Q: The target is coenzyme PQQ synthesis protein D (PqqD) from Sphingobacteriaceae: MVNLQSILKRNDANFLASELGNETVIMDINTGDYLGLNEVSTDIWKMLQQPLAANDVVDNLLALYNVSRGECEKQTLAFLNQMLEQHMISISV

The starting nanobody, numbered sequentially, is: EVQLVESGGGLVQAGGSLRLSCVASGIFAFFISSAWYRQPPGNERDWVATIRLSRTDYADSVKGRFTVSRDNAKNTLYLQMNSLEPEDTATYYCWDYTNDIWGQGTLVTVSS

Computed backbone of the complex, before any changes:
């Protein structure tokens, strides 16, 4: 379960990202399953090129989008937990 | 808050087709793991189809006739319904697994 203090790391060993037109697609190299990203989820994926705390992801998003902190935190944590459930990211330490 | 809104329902003759849409709103409104359910008049809500990443699964009663798909650039989940039968008459709901939220439903009526 991801909380704001969780340090997140991309699972680059098993998931590859590719640009297809204007869309970023993440593929599980072992199963062939894939997920197309929208603009916001692409921003988050790029932020995680290095391990990053969920709260730092929120701070970066607040600088890019006009949204309250409370709403940004809630939706960012929900998104990151989805990625964790699909093994696209992991919690470090 | 993430909210889901279904559309595309209506009256269609048996053998016809409809495409339902479920649009998600919110800054992270997009689909990773989601499903379609339906509630026939006077009955319980039944599972129809699931999509997780690119993998899809279907209830036996709709296999080969219905296709679930997703377009995250538009934050939209789709259900393409072909070869419709009167038994497909129901209110159709989309469901987002991660946020445990439902749409308001869209009514599909299939007539002879």
């Amino acid at each position: 379960m991801v909380n704001l203090q969780s340090i997140l790391k991309r699972n680059d060993a098993n998931f590859l990202a590719s640009e297809l037109g204007n869309e970023t697609v993440i593929m599980d190299i072992n199963t062939g399953d894939y997920l197309g990203l929208n603009e916001v989820s692409t921003d988050i994926w790029k932020m995680l090129q290095q391990p990053l705390a969920a709260n730092d992801v929120v701070d970066n998003l607040l600088a890019l989008y006009n949204v309250s902190r409370g709403e940004c935190e809630k939706q960012t944590l929900a998104f990151l937990n989805q990625m964790l459930e699909q093994h696209m990211i992991s919690i470090s330490v | 808050e993430v909210q889901l809104v279904e559309s595309g329902g209506g009256l269609v003759q048996a053998g016809g087709s409809l495409r339902l849409s479920c649009v998600a709103s919110g800054i992270f409104a997009f689909f990773i793991s989601s499903a379609w359910y339906r509630q026939p008049p006077g009955n319980e809500r039944d599972w129809v189809a699931t999509i997780r990443l690119s993998r899809t699964d279907y209830a036996d009663s709709v296999k080969g006739r219905f296709t679930v798909s997703r377009d995250n650039a538009k934050n939209t989940l789709y259900l393409q319904m072909n070869s419709l039968e009167p038994e497909d008459t129901a209110t159709y709901y989309c469901w987002d697994y991660t946020n445990d939220i439902w749409g308001q439903g869209t009514l599909v009526t299939v007539s002879s």

A: All structures and binding effects here are computed predictions, not measurements.

Q: Is the variant with S to E at binder position 54 predicted to bind more tightly than the starting baseline?

A: No, predicted binding is weaker. In CDR2, S54 hydrogen-bonds to the target's D33 and the backbone of Y34. Glutamate keeps only the packing against Y34, and its negative charge probably sits poorly beside D33.

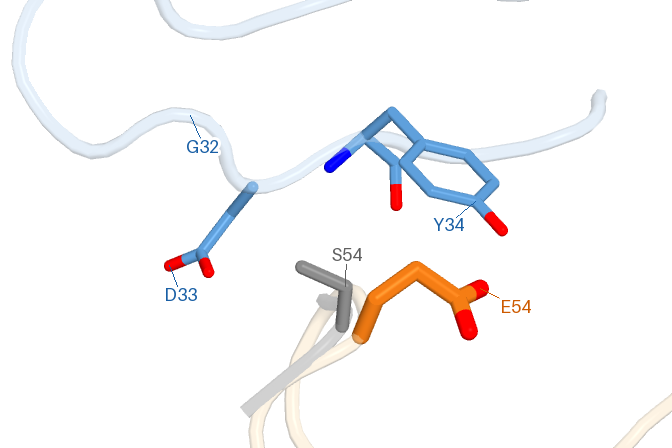
S to E at position 54, with the old side chain gray, the new one orange and target G32, D33 and Y34 blue. Here and below, any dashes link polar atoms that lie close in one sampled model; the description keeps to bonds found in a majority of the models.

Q: Would F to M at position 31 loosen the binder's grip?

A: No, the predicted grip stays about the same, and the baseline stands. Either side chain at this CDR1 position only grazes the target's L35, so little seems to be at stake.

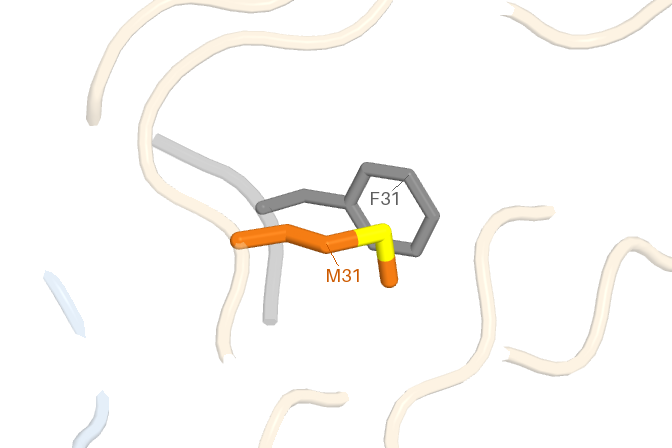
F to M at position 31, with no target residue close enough to draw.

Q: Does F to G at position 28 leave the target more firmly bound?

A: No, less firmly in the prediction. In CDR1, F28 rests against target V40, L61 and Q75. Glycine gains a backbone hydrogen bond to Q75, and binder I27 reaches V40, but this apparently cannot replace the ring's hydrophobic contact.

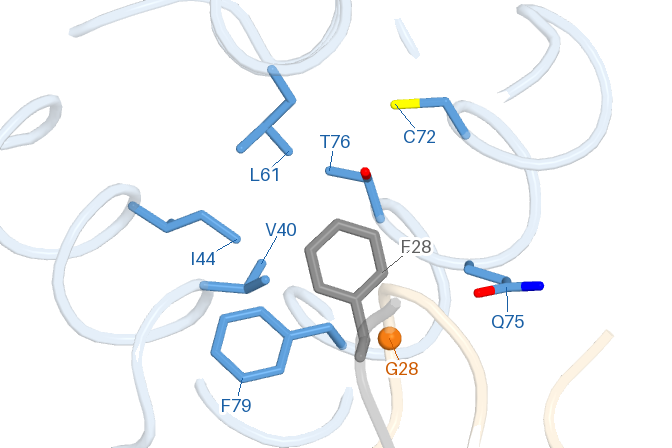
F to G at position 28, with target V40, L61, Q75 and F79.

Q: Does S to W at position 54 make a better binder?

A: No, it is predicted to be worse. Tryptophan spreads over target residues including F15, Y34 and M88, but serine's hydrogen bonds vanish. The binder shifts and its CDR1 loses hydrophobic contacts, suggesting that the ring fits only by displacing it.

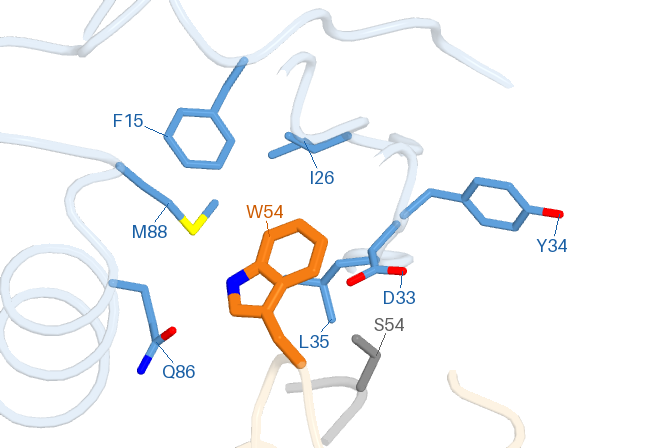
S to W at position 54, superimposed, with target F15, D33, Y34 and M88.

Q: How does F to L at position 28 affect binding?

A: Favourably: predicted binding improves, and this variant becomes the baseline. Leucine gives up target L61 but keeps V40 and Q75, adds S41 and F79, and hydrogen-bonds to Q75 through its backbone. A compact, branched hydrophobe seems to fit between these helices better than a ring.

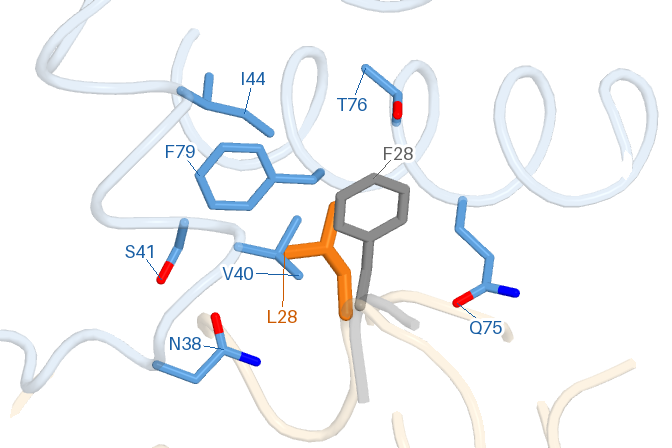
F to L at position 28, with target V40, S41, Q75 and F79.

Q: Do G to V at position 26, L to H at 28 and T to F at 98 together tighten binding?

A: No, predicted binding is far weaker, with no reliable bound arrangement. The swaps put a more polar residue in L28's hydrophobic site, enlarge G26 near target Q75, and replace CDR3's T98, which lay against target A78 and Q82. Their effects cannot be separated.

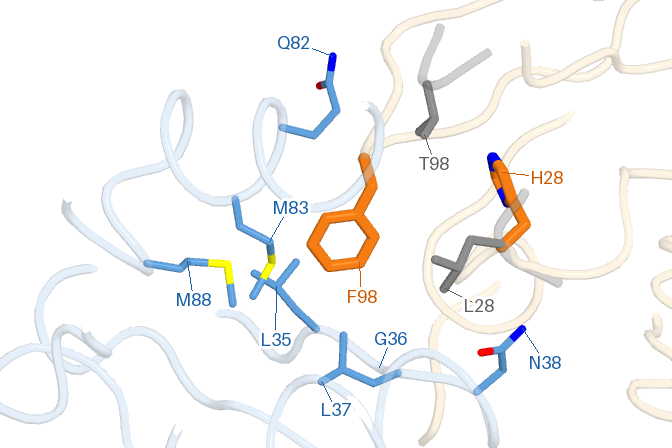
L to H at position 28 and T to F at 98, with target L35, N38 and Q82.

Q: Would L to G at position 28, I to L at 32 and Y to G at 97 cost the binder its grip?

A: Yes, the predicted grip loosens sharply, and no placement is trustworthy. In the baseline, I32 meets target L35, Q82 and Q86, while Y97 skims Q82 and E85. Removing L28's side chain plausibly contributes, given the earlier glycine result, but no swap is isolated.

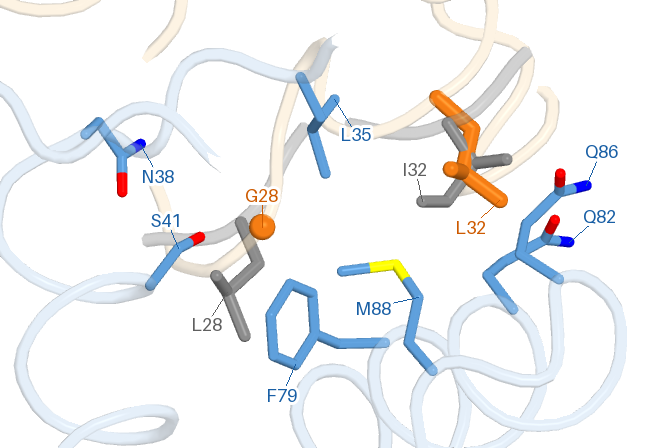
L to G at position 28 and I to L at 32, with target L35, F79 and Q82.

Q: I'm curious whether A to Q at position 29 holds the target more firmly.

A: No, less firmly, as modelled. A29 has no lasting target contact. Glutamine's backbone bonds to target N38, while binder I27 loses its own bond there and moves from target V40 to Y65 and V67. The rearranged CDR1 may fit less well.

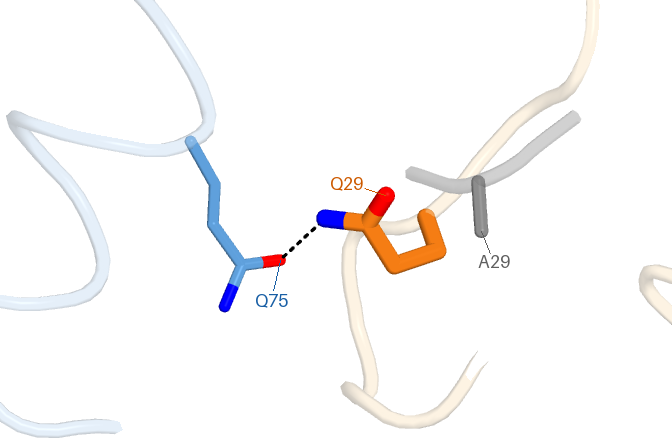
A to Q at position 29, with target Q75.

Q: Does S to W at position 54 improve the binder now that it carries L28?

A: No, it is predicted to be far worse, with no dependable docking. Serine bonds closely to the backbone of target Y34, where there again seems to be too little room for tryptophan.

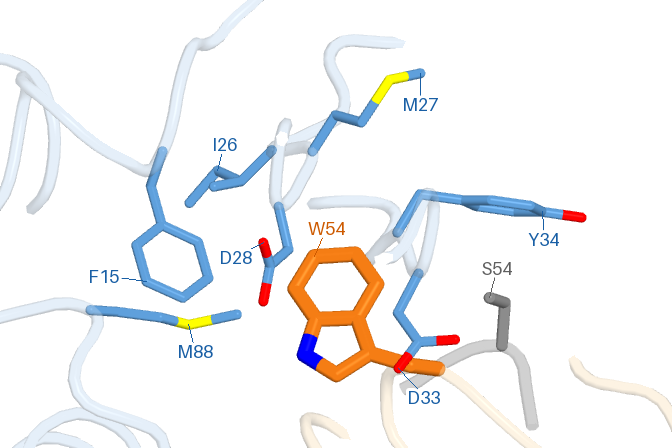
S to W at position 54, superimposed, with target F15, D33 and Y34.

Q: What is the effect of N to M at position 99?

A: Unfavourable: predicted binding suffers. Both residues only brush target A78 from CDR3, so the local contacts don't explain it. Elsewhere, binder I27 loses its hold on target N38, V40 and Q75.

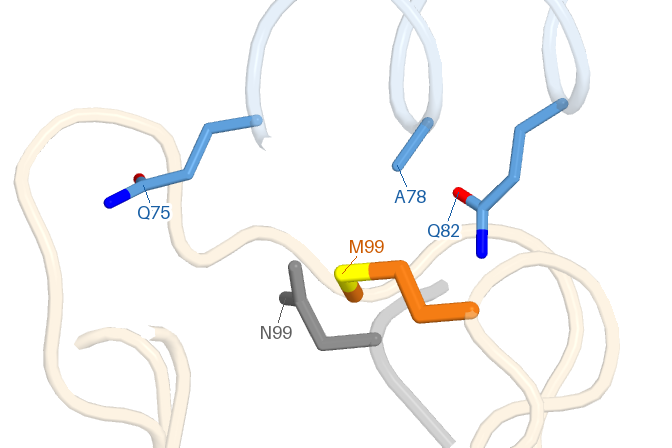
N to M at position 99, with target Q75, A78 and Q82.

Q: Does the variant with S to H at position 54 bind more tightly than the baseline?

A: No, weaker binding is expected. Histidine lies against target D33 and Y34 and preserves the backbone pairing with Y34, but loses serine's additional hydrogen bond to that backbone. A small hydroxyl group appears to suit this strand better.

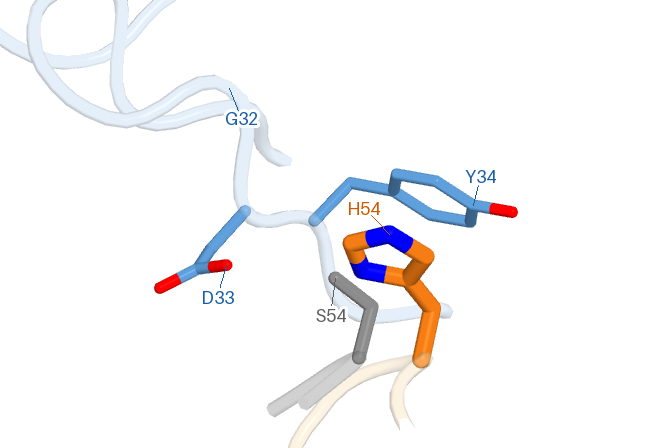
S to H at position 54, with target G32, D33 and Y34.

Q: Would I to L at position 32, alone, loosen the grip?

A: Yes, the modelled grip loosens. Leucine touches the same target residues, L35, Q82 and Q86, but binder I27 leaves target N38 and V40, and binder F31 leaves F79. Isoleucine's branching near the backbone may help shape CDR1.

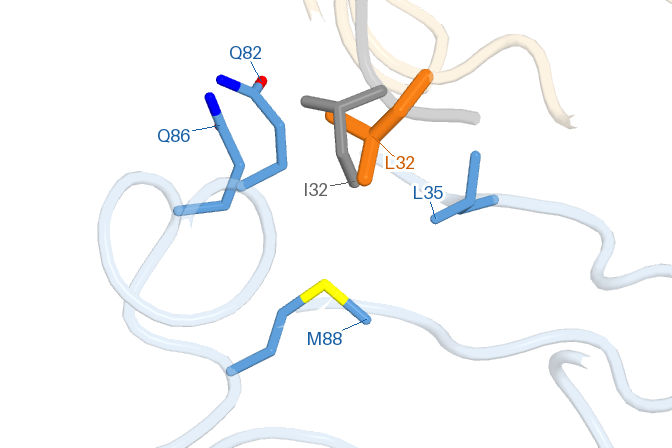
I to L at position 32, with target L35, Q82 and Q86.

Q: Is the target held more firmly with F to M at position 30, R to L at 52 and N to F at 99?

A: Yes, much more firmly in the prediction, and all three enter the baseline. F30 had no consistent contact, whereas flexible M30 nestles against target L35, L37, N38, S41 and F79. F99 lies against target Q75 and A78, while L52 gives up arginine's hydrogen bond to Q86. The added packing probably outweighs that loss, though no single swap can be credited.

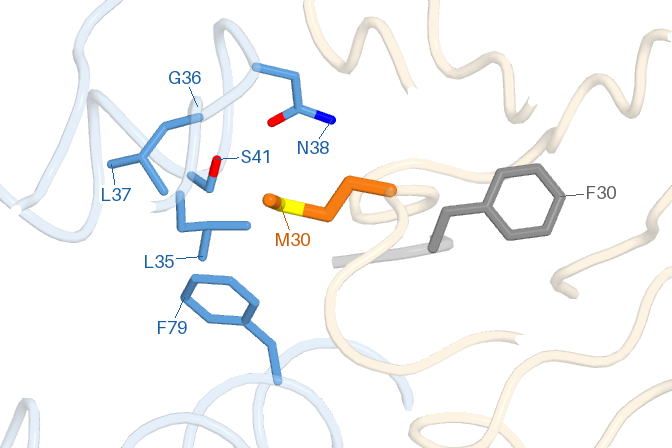
F to M at position 30, with target L35, L37, N38, S41 and F79.

Q: Does L to S at position 28 make a better binder?

A: No, a far worse one is predicted. By now L28 contacts target V40, S41, I44, Q75, T76 and F79. Small, polar serine holds none of them steadily, which suggests that leucine is a main anchor.

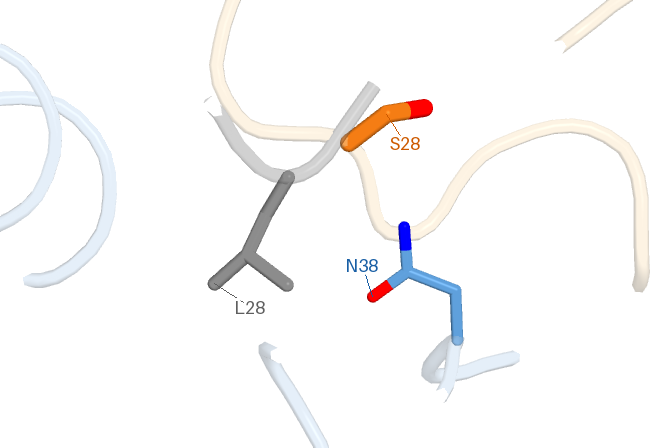
L to S at position 28, superimposed, with target N38.

Q: Characterise the effect of Y to A at position 97.

A: Favourable: computed binding improves, and A97 joins the baseline. Tyrosine lay against target Q82 and E85 and hydrogen-bonded to E85; alanine only grazes Q82. However, binder T98 gains a hydrogen bond to Q82, and I27 regains its backbone bond to target N38. Removing the ring may let the loops settle better.

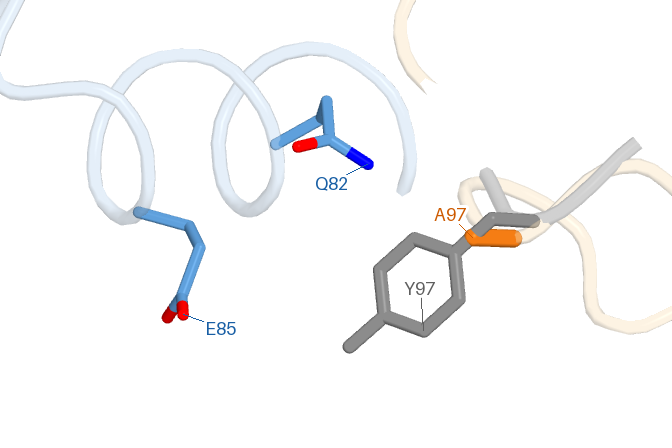
Y to A at position 97, with target Q82 and E85.

Q: Does I to L at position 32 tighten binding on this baseline?

A: No, predicted binding weakens. Leucine keeps target L35 and Q82 but misses F79, and binder I27 again loses its bond to N38. Side-chain shape seems to matter here even when size is unchanged.

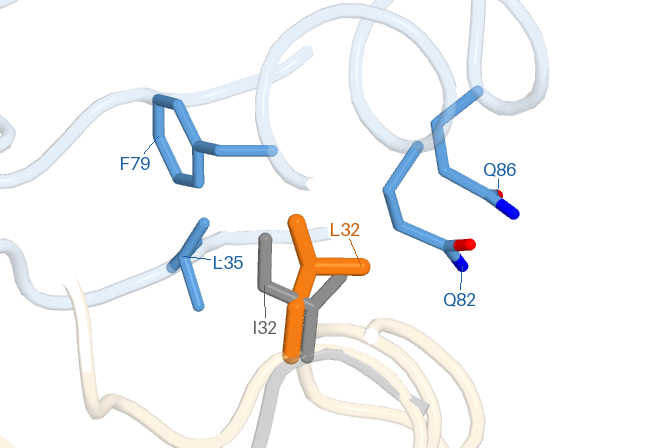
I to L at position 32, with target L35, F79 and Q82.

Q: Would I to R at position 27, M to F at 30 and F to L at 99 loosen the grip?

A: Yes, greatly, according to the prediction. R27 touches target V67 but loses isoleucine's V40 contact and backbone bonds to N38 and Q75. F30 retains only target F79, L99 merely skims A78, and the binder's L28 loses part of its site. The losses are too widespread to blame on one swap.

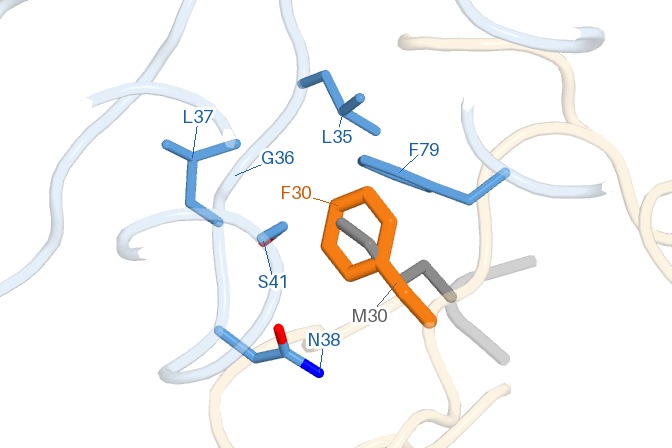
M to F at position 30, with target L35, L37, N38 and F79.

Q: Do G to K at position 26, L to I at 53 and F to Y at 99 leave the target more firmly bound?

A: No, far less firmly as computed, with no credible bound arrangement. The swaps add charge near target Q75, reshape the residue against D33 and M88, and add a hydroxyl to the ring beside Q75 and A78. Which matters most is unresolved.

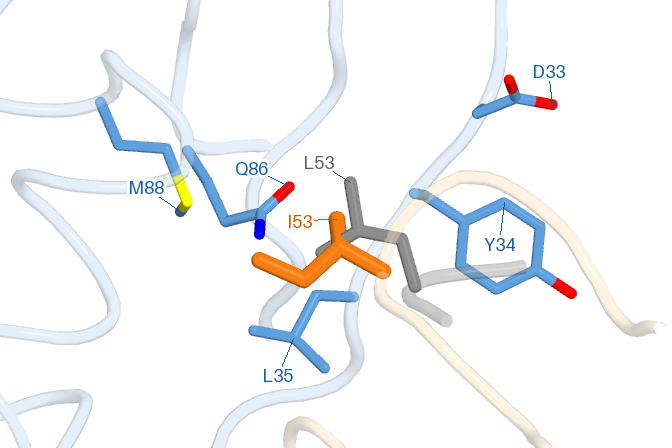
L to I at position 53, with target D33, L35 and M88.

Q: Which design comes out best overall?

A: The one carrying L28, M30, L52, A97 and F99, predicted to bind far better than the start, with a confidently modelled interface: EVQLVESGGGLVQAGGSLRLSCVASGILAMFISSAWYRQPPGNERDWVATILLSRTDYADSVKGRFTVSRDNAKNTLYLQMNSLEPEDTATYYCWDATFDIWGQGTLVTVSS

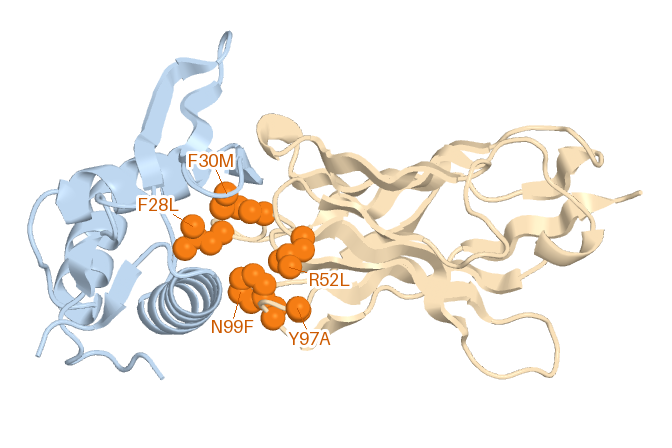
The final complex, with the target pale blue, the binder pale orange and side chains that differ from the start as orange spheres.

Q: What does this target want from a binder?

A: The predictions favour a hydrophobic CDR1 fitted around target F79: leucine at 28 reaching V40 and I44, and isoleucine at 32 against L35. They also favour methionine at 30 and phenylalanine at 99, though that evidence comes from combined swaps. In CDR2, small S54 bonds to the backbone of target Y34, flanked by L53 against M88 and R55 in a salt bridge with D33. In CDR3, alanine is preferred to tyrosine at 97, beside T98 and its hydrogen bond to target Q82.

The predictions disfavour glycine or serine at 28, bulky or acidic residues at 54, leucine at 32, glutamine at 29 and methionine at 99. Throughout, they appear to reward a close fit of the loops more than simply touching more of the target.